User: The target is a DUF86 domain-containing protein from Methanomicrobiales.

Target sequence: MSEKRDLRIFLTDILNATDKIIRYNQEKDSSQNVSTDKDLEAIIYNLLVLGEATRSIPEDFREEHPEIPWKRMVGMRDKLIHQYWGMQQVTIWNTITRDIPDLREKIRKIIDNYSDRE

Starting minibinder: DEKKKKKKLKKKVKKRLRFFIALLKLAQENGGTNKRVDKWLLSKISKYVKALESDDVEEFEKVLNS

The two are predicted to dock like this:
Amino acid sequence: MSEKRDLRIFLTDILNATDKIIRYNQEKDSSQNVSTDKDLEAIIYNLLVLGEATRSIPEDFREEHPEIPWKRMVGMRDKLIHQYWGMQQVTIWNTITRDIPDLREKIRKIIDNYSDRE
Amino acid sequence: DEKKKKKKLKKKVKKRLRFFIALLKLAQENGGTNKRVDKWLLSKISKYVKALESDDVEEFEKVLNS
């Protein structure tokens, strides 16, 4: 199935984006007094990447994995922009520190299952 | 009041434009570009620049609400 290879690419993009977000957030925490706008910008860019990769995941695959918050991920681009300028920094922080690590582990398990069968 | 509203909206448009440009520059500097995200950023940059060139409150509101 030609979509199977494409699906793997998009899932990997999601996983890589979550890895980068976690890493940049850890670097930000280590440099609390020297928190740069570049670290936050890198996190936000990767949240956009995550959202765009999710748009390419087939609907039937999304239905097979209801544990993944697909609607929130697909809407990440518009939601993130409004939350960033809407003074809702707590919501962005919760996304980075709670939702992203949880998502990473769920996506990792899905990818591992695909790799084992291929 | 109208001048004050326009100045406030224009400041928001400029701030967001600088942010979109910063995101695109960061992606290019780190060599990890995503073509779909970068295309979206370029589209936003273009629309925000056109709004600033118009100097029109309605155009400012359009880009800020889009």
């Amino acid at each position: 199935m030609s979509e199977k290879r494409d699906l793997r690419i998009f899932l990997t993009d999601i996983l890589n984006a979550t890895d980068k977000i976690i890493r940049y957030n850890q670097e930000k925490d280590s440099s609390q007094n020297v928190s740069t706008d570049k670290d936050l910008e890198a996190i936000i860019y990767n949240l956009l990447v995550l959202g765009e990769a999710t748009r390419s995941i087939p609907e039937d695959f999304r239905e097979e994995h209801p544990e993944i918050p697909w609607k929130r991920m697909v809407g990440m681009r518009d939601k993130l922009i409004h939350q960033y300028w809407g003074m809702q920094q707590v919501t962005i922080w919760n996304t980075i520190t709670r939702d992203i690590p949880d998502l990473r582990e769920k996506i990792r398990k899905i990818i591992d299952n695909y790799s084992d069968r291929e | 009041d109208e001048k004050k509203k326009k100045k406030k909206l224009k400041k928001k448009v400029k701030k967001r434009l600088r942010f979109f440009i910063a995101l695109l520059k960061l992606a290019q500097e780190n060599g990890g570009t995503n073509k779909r995200v970068d295309k979206w950023l370029l589209s936003k940059i273009s629309k925000y620049v056109k709004a600033l060139e118009s100097d029109d409150v309605e155009e400012f509101e359009k880009v800020l609400n889009s």

All structures and outcomes here are computer predictions rather than measurements. What do the binder replacements Lys12Glu, Asn34Phe and Trp40Phe do in the first trial?

Advisor: The modelled interface improves, and this design becomes the incumbent. In the binder's loop, Asn34 touches target Val49 and makes a backbone hydrogen bond to Tyr45. Phe34 gives up that bond but lies across target Asp13, Val49 and Glu52. In helix 2, Phe40 retains tryptophan's contacts with target Arg77 and Ile81, while Glu12 in helix 1 only grazes target Trp85. Broader loop packing may help, though no replacement is isolated.

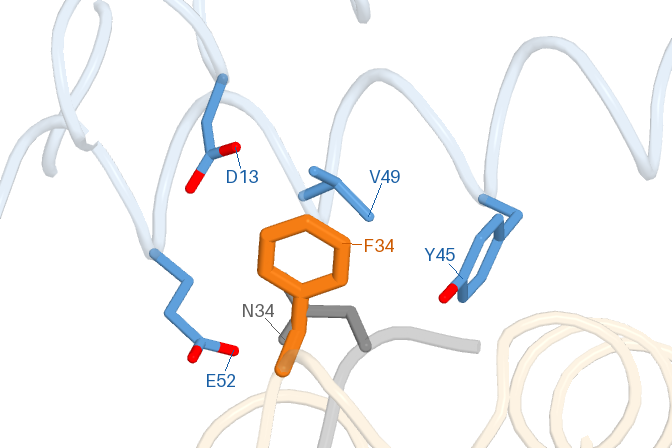
Asn34Phe, with the old side chain gray, the new one orange, and target Asp13, Tyr45, Val49 and Glu52 blue. In every panel, a dashed line is a polar contact in that particular model; the text counts only contacts that most of the models share.

User: What about Leu26Val in helix 1?

Advisor: It scores level with the incumbent, so leucine stays. The shorter valine holds on to target Glu41 and Tyr45 but loses Ala42, suggesting that contact is dispensable here.

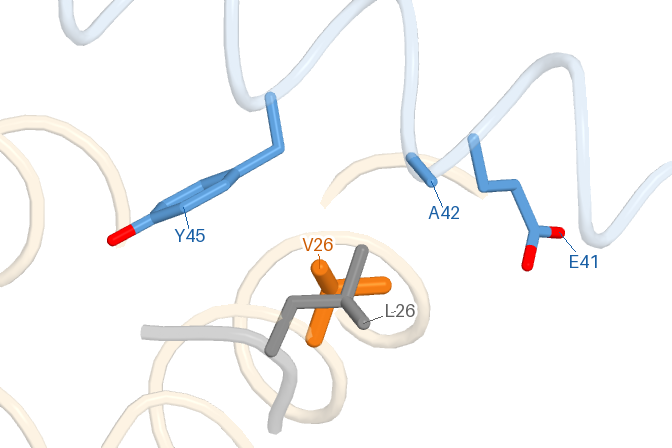
Leu26Val beside target Glu41, Ala42 and Tyr45.

User: And Lys3Glu, Ala22Gly and Lys25Glu, all in helix 1?

Advisor: Together they underperform in silico. Binder positions 3 and 25 have no lasting target contact before or after, and position 22 still only brushes target Glu41. The contacts leave the decline unexplained, though glycine might loosen the helix, or the added negative charge might be unfavorable.

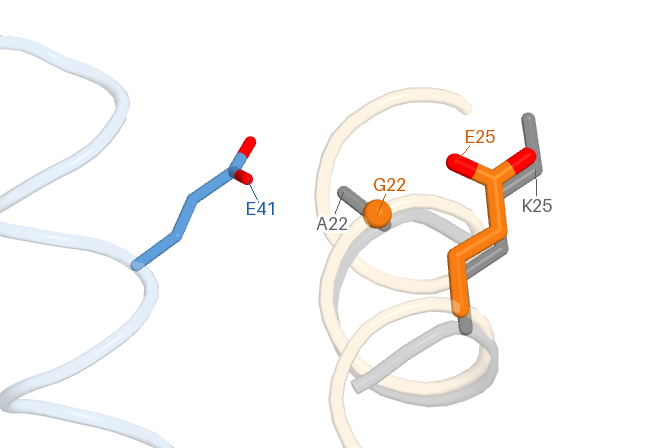
Ala22Gly and Lys25Glu with target Glu41.

User: How do Leu41Ile and Phe60Tyr fare?

Advisor: The pair scores above the incumbent and is carried forward. In helix 2, Leu41 hardly reaches target Leu48, whereas Ile41 rests against target Tyr45. Binder Asn30 also gains a hydrogen bond to that tyrosine, and Phe40 meets target Leu48. Position 60 in helix 3 stays off the interface, so isoleucine's branching is the likelier, though unproven, cause.

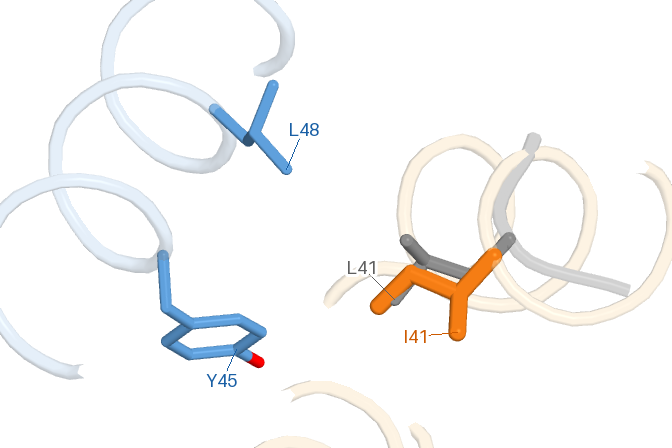
Leu41Ile near target Tyr45 and Leu48.

User: What does Ala22Ser do?

Advisor: The modelled interface deteriorates. The incumbent's Ala22 now sits against target Glu41, which serine only skims. A methyl group may suit this spot better than a polar hydroxyl, and alanine also favors a helix.

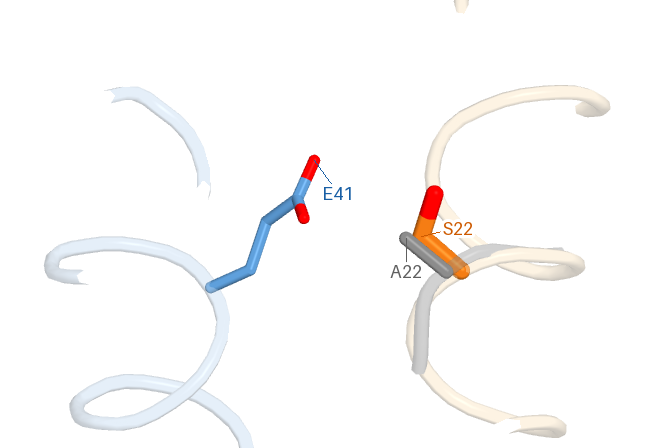
Ala22Ser next to target Glu41.

User: What happens with Thr33Arg and Val37His?

Advisor: The design scores far below the incumbent. Beforehand, loop residue Thr33 grazes target Glu52, while Val37 in helix 2 nestles among target Tyr45, Leu48 and Glu52, with a backbone hydrogen bond to the last. The variant cannot be placed reliably, so its contacts are unknown. Histidine may be too bulky and polar for valine's niche.

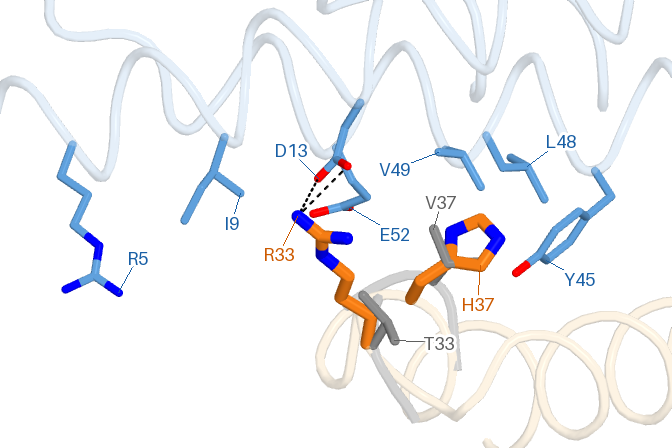
Val37His and Thr33Arg with target residues including Asp13, Tyr45, Leu48 and Glu52.

User: How about Ala22Gly, Leu26Val and Gly32Leu?

Advisor: The result is roughly a tie, and the incumbent stands. Leu32 lets the loop reach target Lys20, Tyr24 and Tyr45, where glycine has no stable contact. Meanwhile, Gly22 eases off target Glu41, Val26 trades target Tyr45 for Lys38 and Ala42, and binder Asn30 and Lys35 lose hydrogen bonds. Gains and losses may cancel.

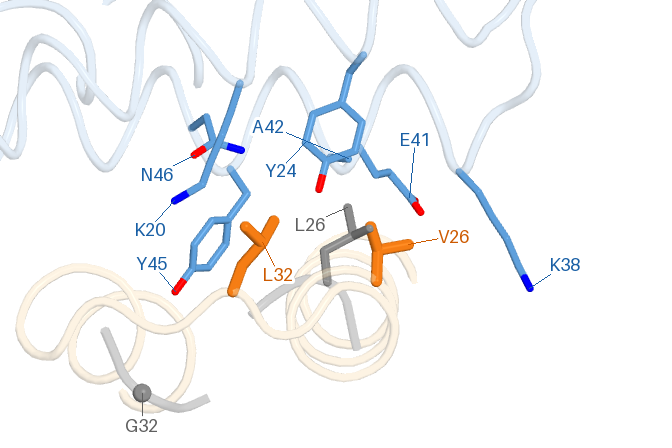
Leu26Val and Gly32Leu, with the old binder overlaid on the new pose, near target Lys20, Tyr24, Lys38, Glu41, Ala42 and Tyr45.

User: And Arg16Ala with Asn30Leu?

Advisor: They underperform heavily in silico. In the incumbent's helix 1, Arg16 lies against target Trp85 and Asn30 hydrogen-bonds to target Tyr45. Alanine lacks arginine's reach, and leucine's side chain cannot form that bond. Either could matter, but the variant has no trustworthy predicted placement.

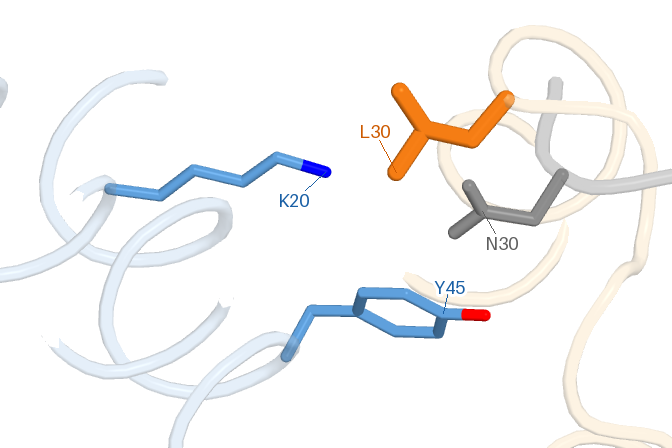
Asn30Leu with target Lys20 and Tyr45.

User: What does Lys25Glu do alone?

Advisor: It scores below the incumbent. Binder Lys25 has no regular partner on the target, and Glu25 merely brushes target Lys38, so contacts do not explain the drop. This replacement may have contributed to the third trial's decline too.

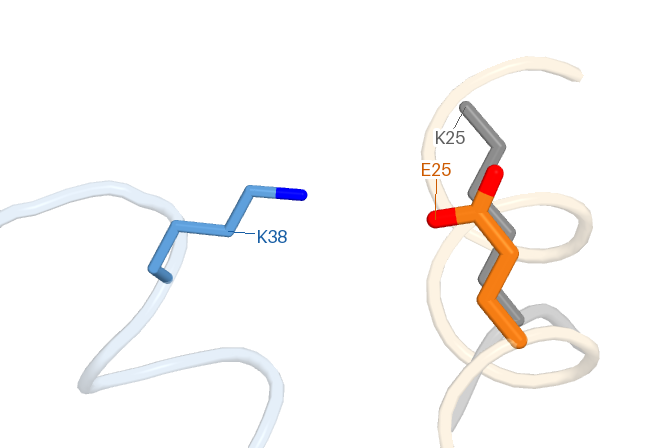
Lys25Glu near target Lys38.

User: And Thr33Arg alone?

Advisor: It outperforms the incumbent in silico and is kept. Threonine's faint contact with target Glu52 gives way to a salt bridge with target Asp13, plausibly because arginine supplies both length and positive charge. This points to Val37His as the problem in their joint trial.

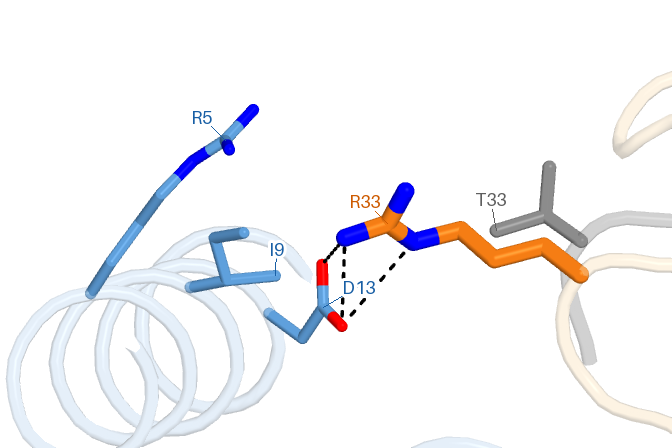
Thr33Arg with target Arg5, Ile9 and Asp13.

User: What comes of Leu26Val, Asn30Asp and Arg36Lys?

Advisor: The modelled interface deteriorates. Asp30 keeps the hydrogen bond to target Tyr45 and adds a salt bridge to Lys20, while Lys36 in helix 2 forms one with target Glu52. However, Val26 loses target Ala42, and Glu52 loses its backbone hydrogen bonds with binder residues 35 to 37 and its contact with Phe34. The new charge pairs apparently fail to compensate.

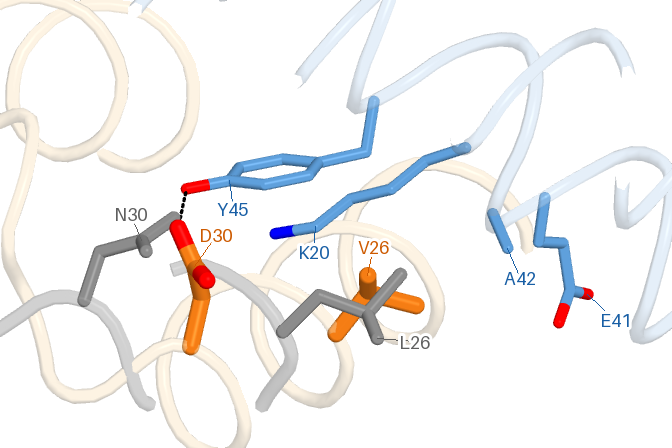
Leu26Val and Asn30Asp beside target Lys20, Glu41, Ala42 and Tyr45.

User: How does Phe19Trp in helix 1 compare?

Advisor: It underperforms in silico. Both rings touch target Glu41, Ile44, Tyr84 and Trp85, so the contacts offer no explanation. Perhaps the larger indole fits this largely hydrophobic patch less comfortably.

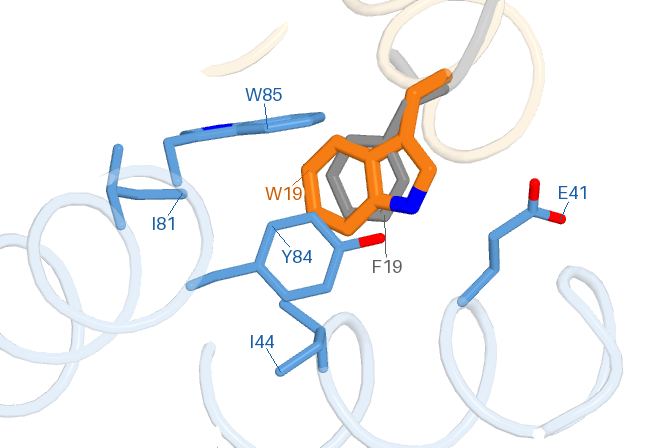
Phe19Trp among target Glu41, Ile44, Ile81, Tyr84 and Trp85.

User: What about Leu26Phe with Val37Met?

Advisor: The modelled interface deteriorates sharply. Phe26 adds target Glu41 to leucine's contacts. Met37 retains target Tyr45 and Leu48 but exchanges Glu52 for Val49. Although binder Arg36 gains a salt bridge to Glu52, the backbone bonds from binder residues 35 to 37 disappear. Extra bulk may displace the start of helix 2, though neither replacement is tested alone.

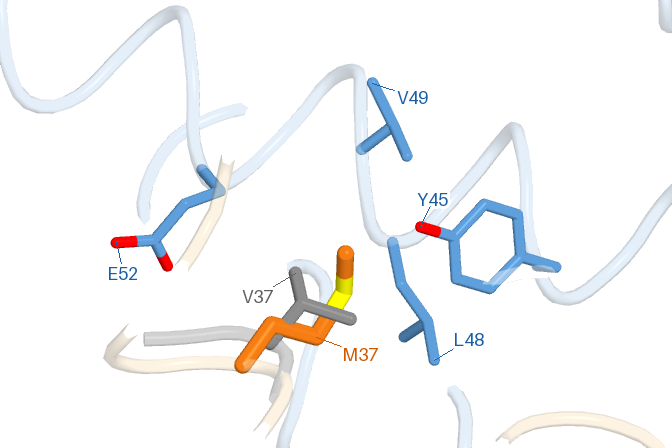
Val37Met with target Tyr45, Leu48, Val49 and Glu52.

User: And Lys15Tyr, Phe19Met and Ala22Val, along helix 1?

Advisor: This set scores below the incumbent. Tyr15 hydrogen-bonds to target Tyr84, where lysine has no persistent contact, and Val22 keeps alanine's contact with target Glu41. Met19, however, loses target Ile44. A flexible chain may fill that patch less well than a phenyl ring, but the effects cannot be separated.

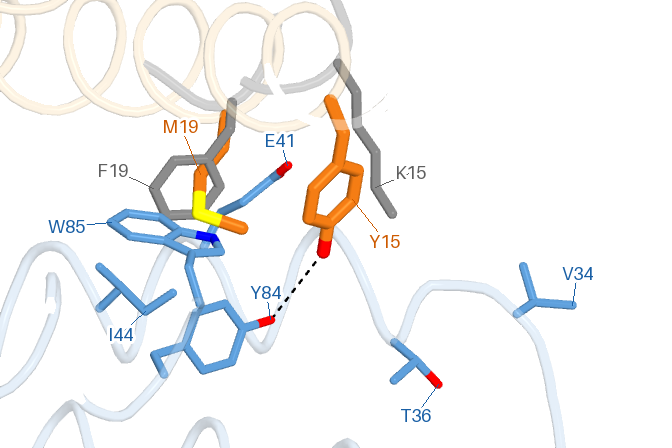
Phe19Met and Lys15Tyr near target Glu41, Ile44, Tyr84 and Trp85.

User: What do Asn30Asp, Arg36Lys and Glu58Lys give?

Advisor: The modelled interface is essentially unchanged, so none is adopted. Asp30 preserves the hydrogen bond to target Tyr45, Lys36 preserves the packing and backbone bond with target Glu52, and position 58 in helix 3 remains out of contact. The first two replacements seem tolerable when those bonds survive.

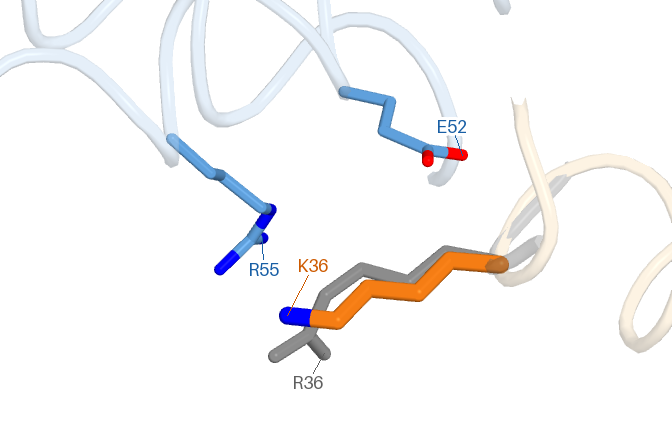
Arg36Lys beside target Glu52 and Arg55.

User: How do Arg33Gly, Phe34Val and Arg36Glu fare?

Advisor: They score far below the incumbent. Gly33 forfeits the salt bridge to target Asp13, Val34 retains only target Val49, and Glu36 puts negative charge beside target Glu52 while losing its backbone bond. Binder Leu26 and Asn30 also lose their hold on target Tyr45. Lost packing and charge repulsion probably both contribute.

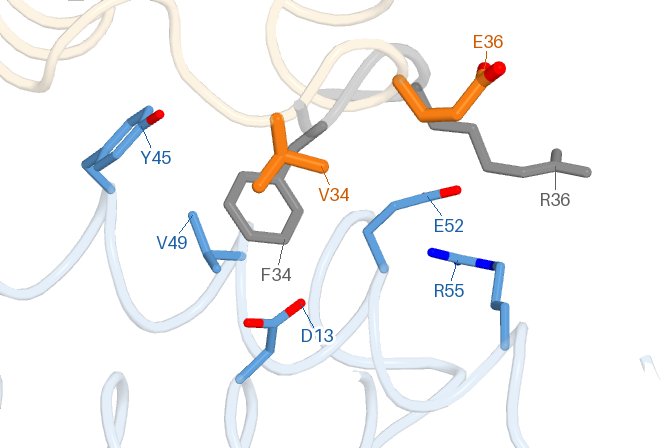
Phe34Val and Arg36Glu with target Asp13, Tyr45, Val49, Glu52 and Arg55.

User: Which design is best overall, and what does this target want?

Advisor: The best carries Lys12Glu, Thr33Arg, Asn34Phe, Trp40Phe, Leu41Ile and Phe60Tyr. It far outperforms the start in silico, with a confidently predicted interface.

Its sequence: DEKKKKKKLKKEVKKRLRFFIALLKLAQENGGRFKRVDKFILSKISKYVKALESDDVEEYEKVLNS

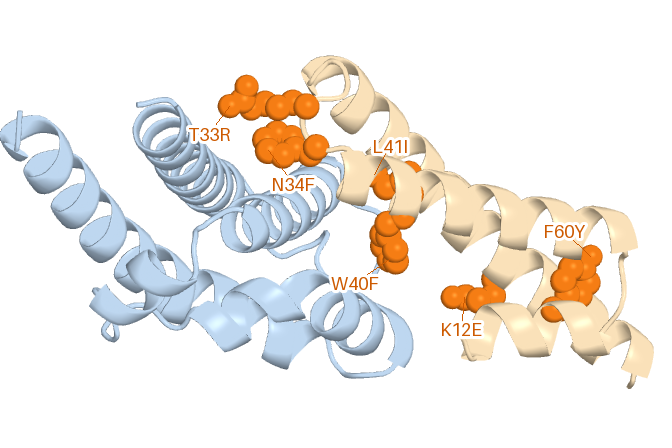
The final complex, with the target pale blue, the binder pale orange and side chains that differ from the start as orange spheres.

The predictions favor surrounding target Tyr45 with aliphatic side chains, here binder Leu23, Leu26, Ala27, Val37 and Ile41, plus a hydrogen-bonding partner at position 30. Along helix 1, they favor alanine at 22 and phenylalanine at 19, the latter against target Ile44, Tyr84 and Trp85. Binder Arg16 also covers Trp85, while binder Phe20 and Phe40 meet target Ile81.

In the loop, they favor arginine at 33 for target Asp13 and an aromatic ring at 34 over target Val49. Compact Val37 appears to let the start of helix 2 make backbone hydrogen bonds with target Glu52.

The predictions argue against tryptophan at binder position 19, serine at 22 and glutamate at 25. On the less direct evidence of combined replacements, they also discourage enlarging 37, trimming 33 and 34 while making 36 acidic, and removing Arg16 and Asn30 together.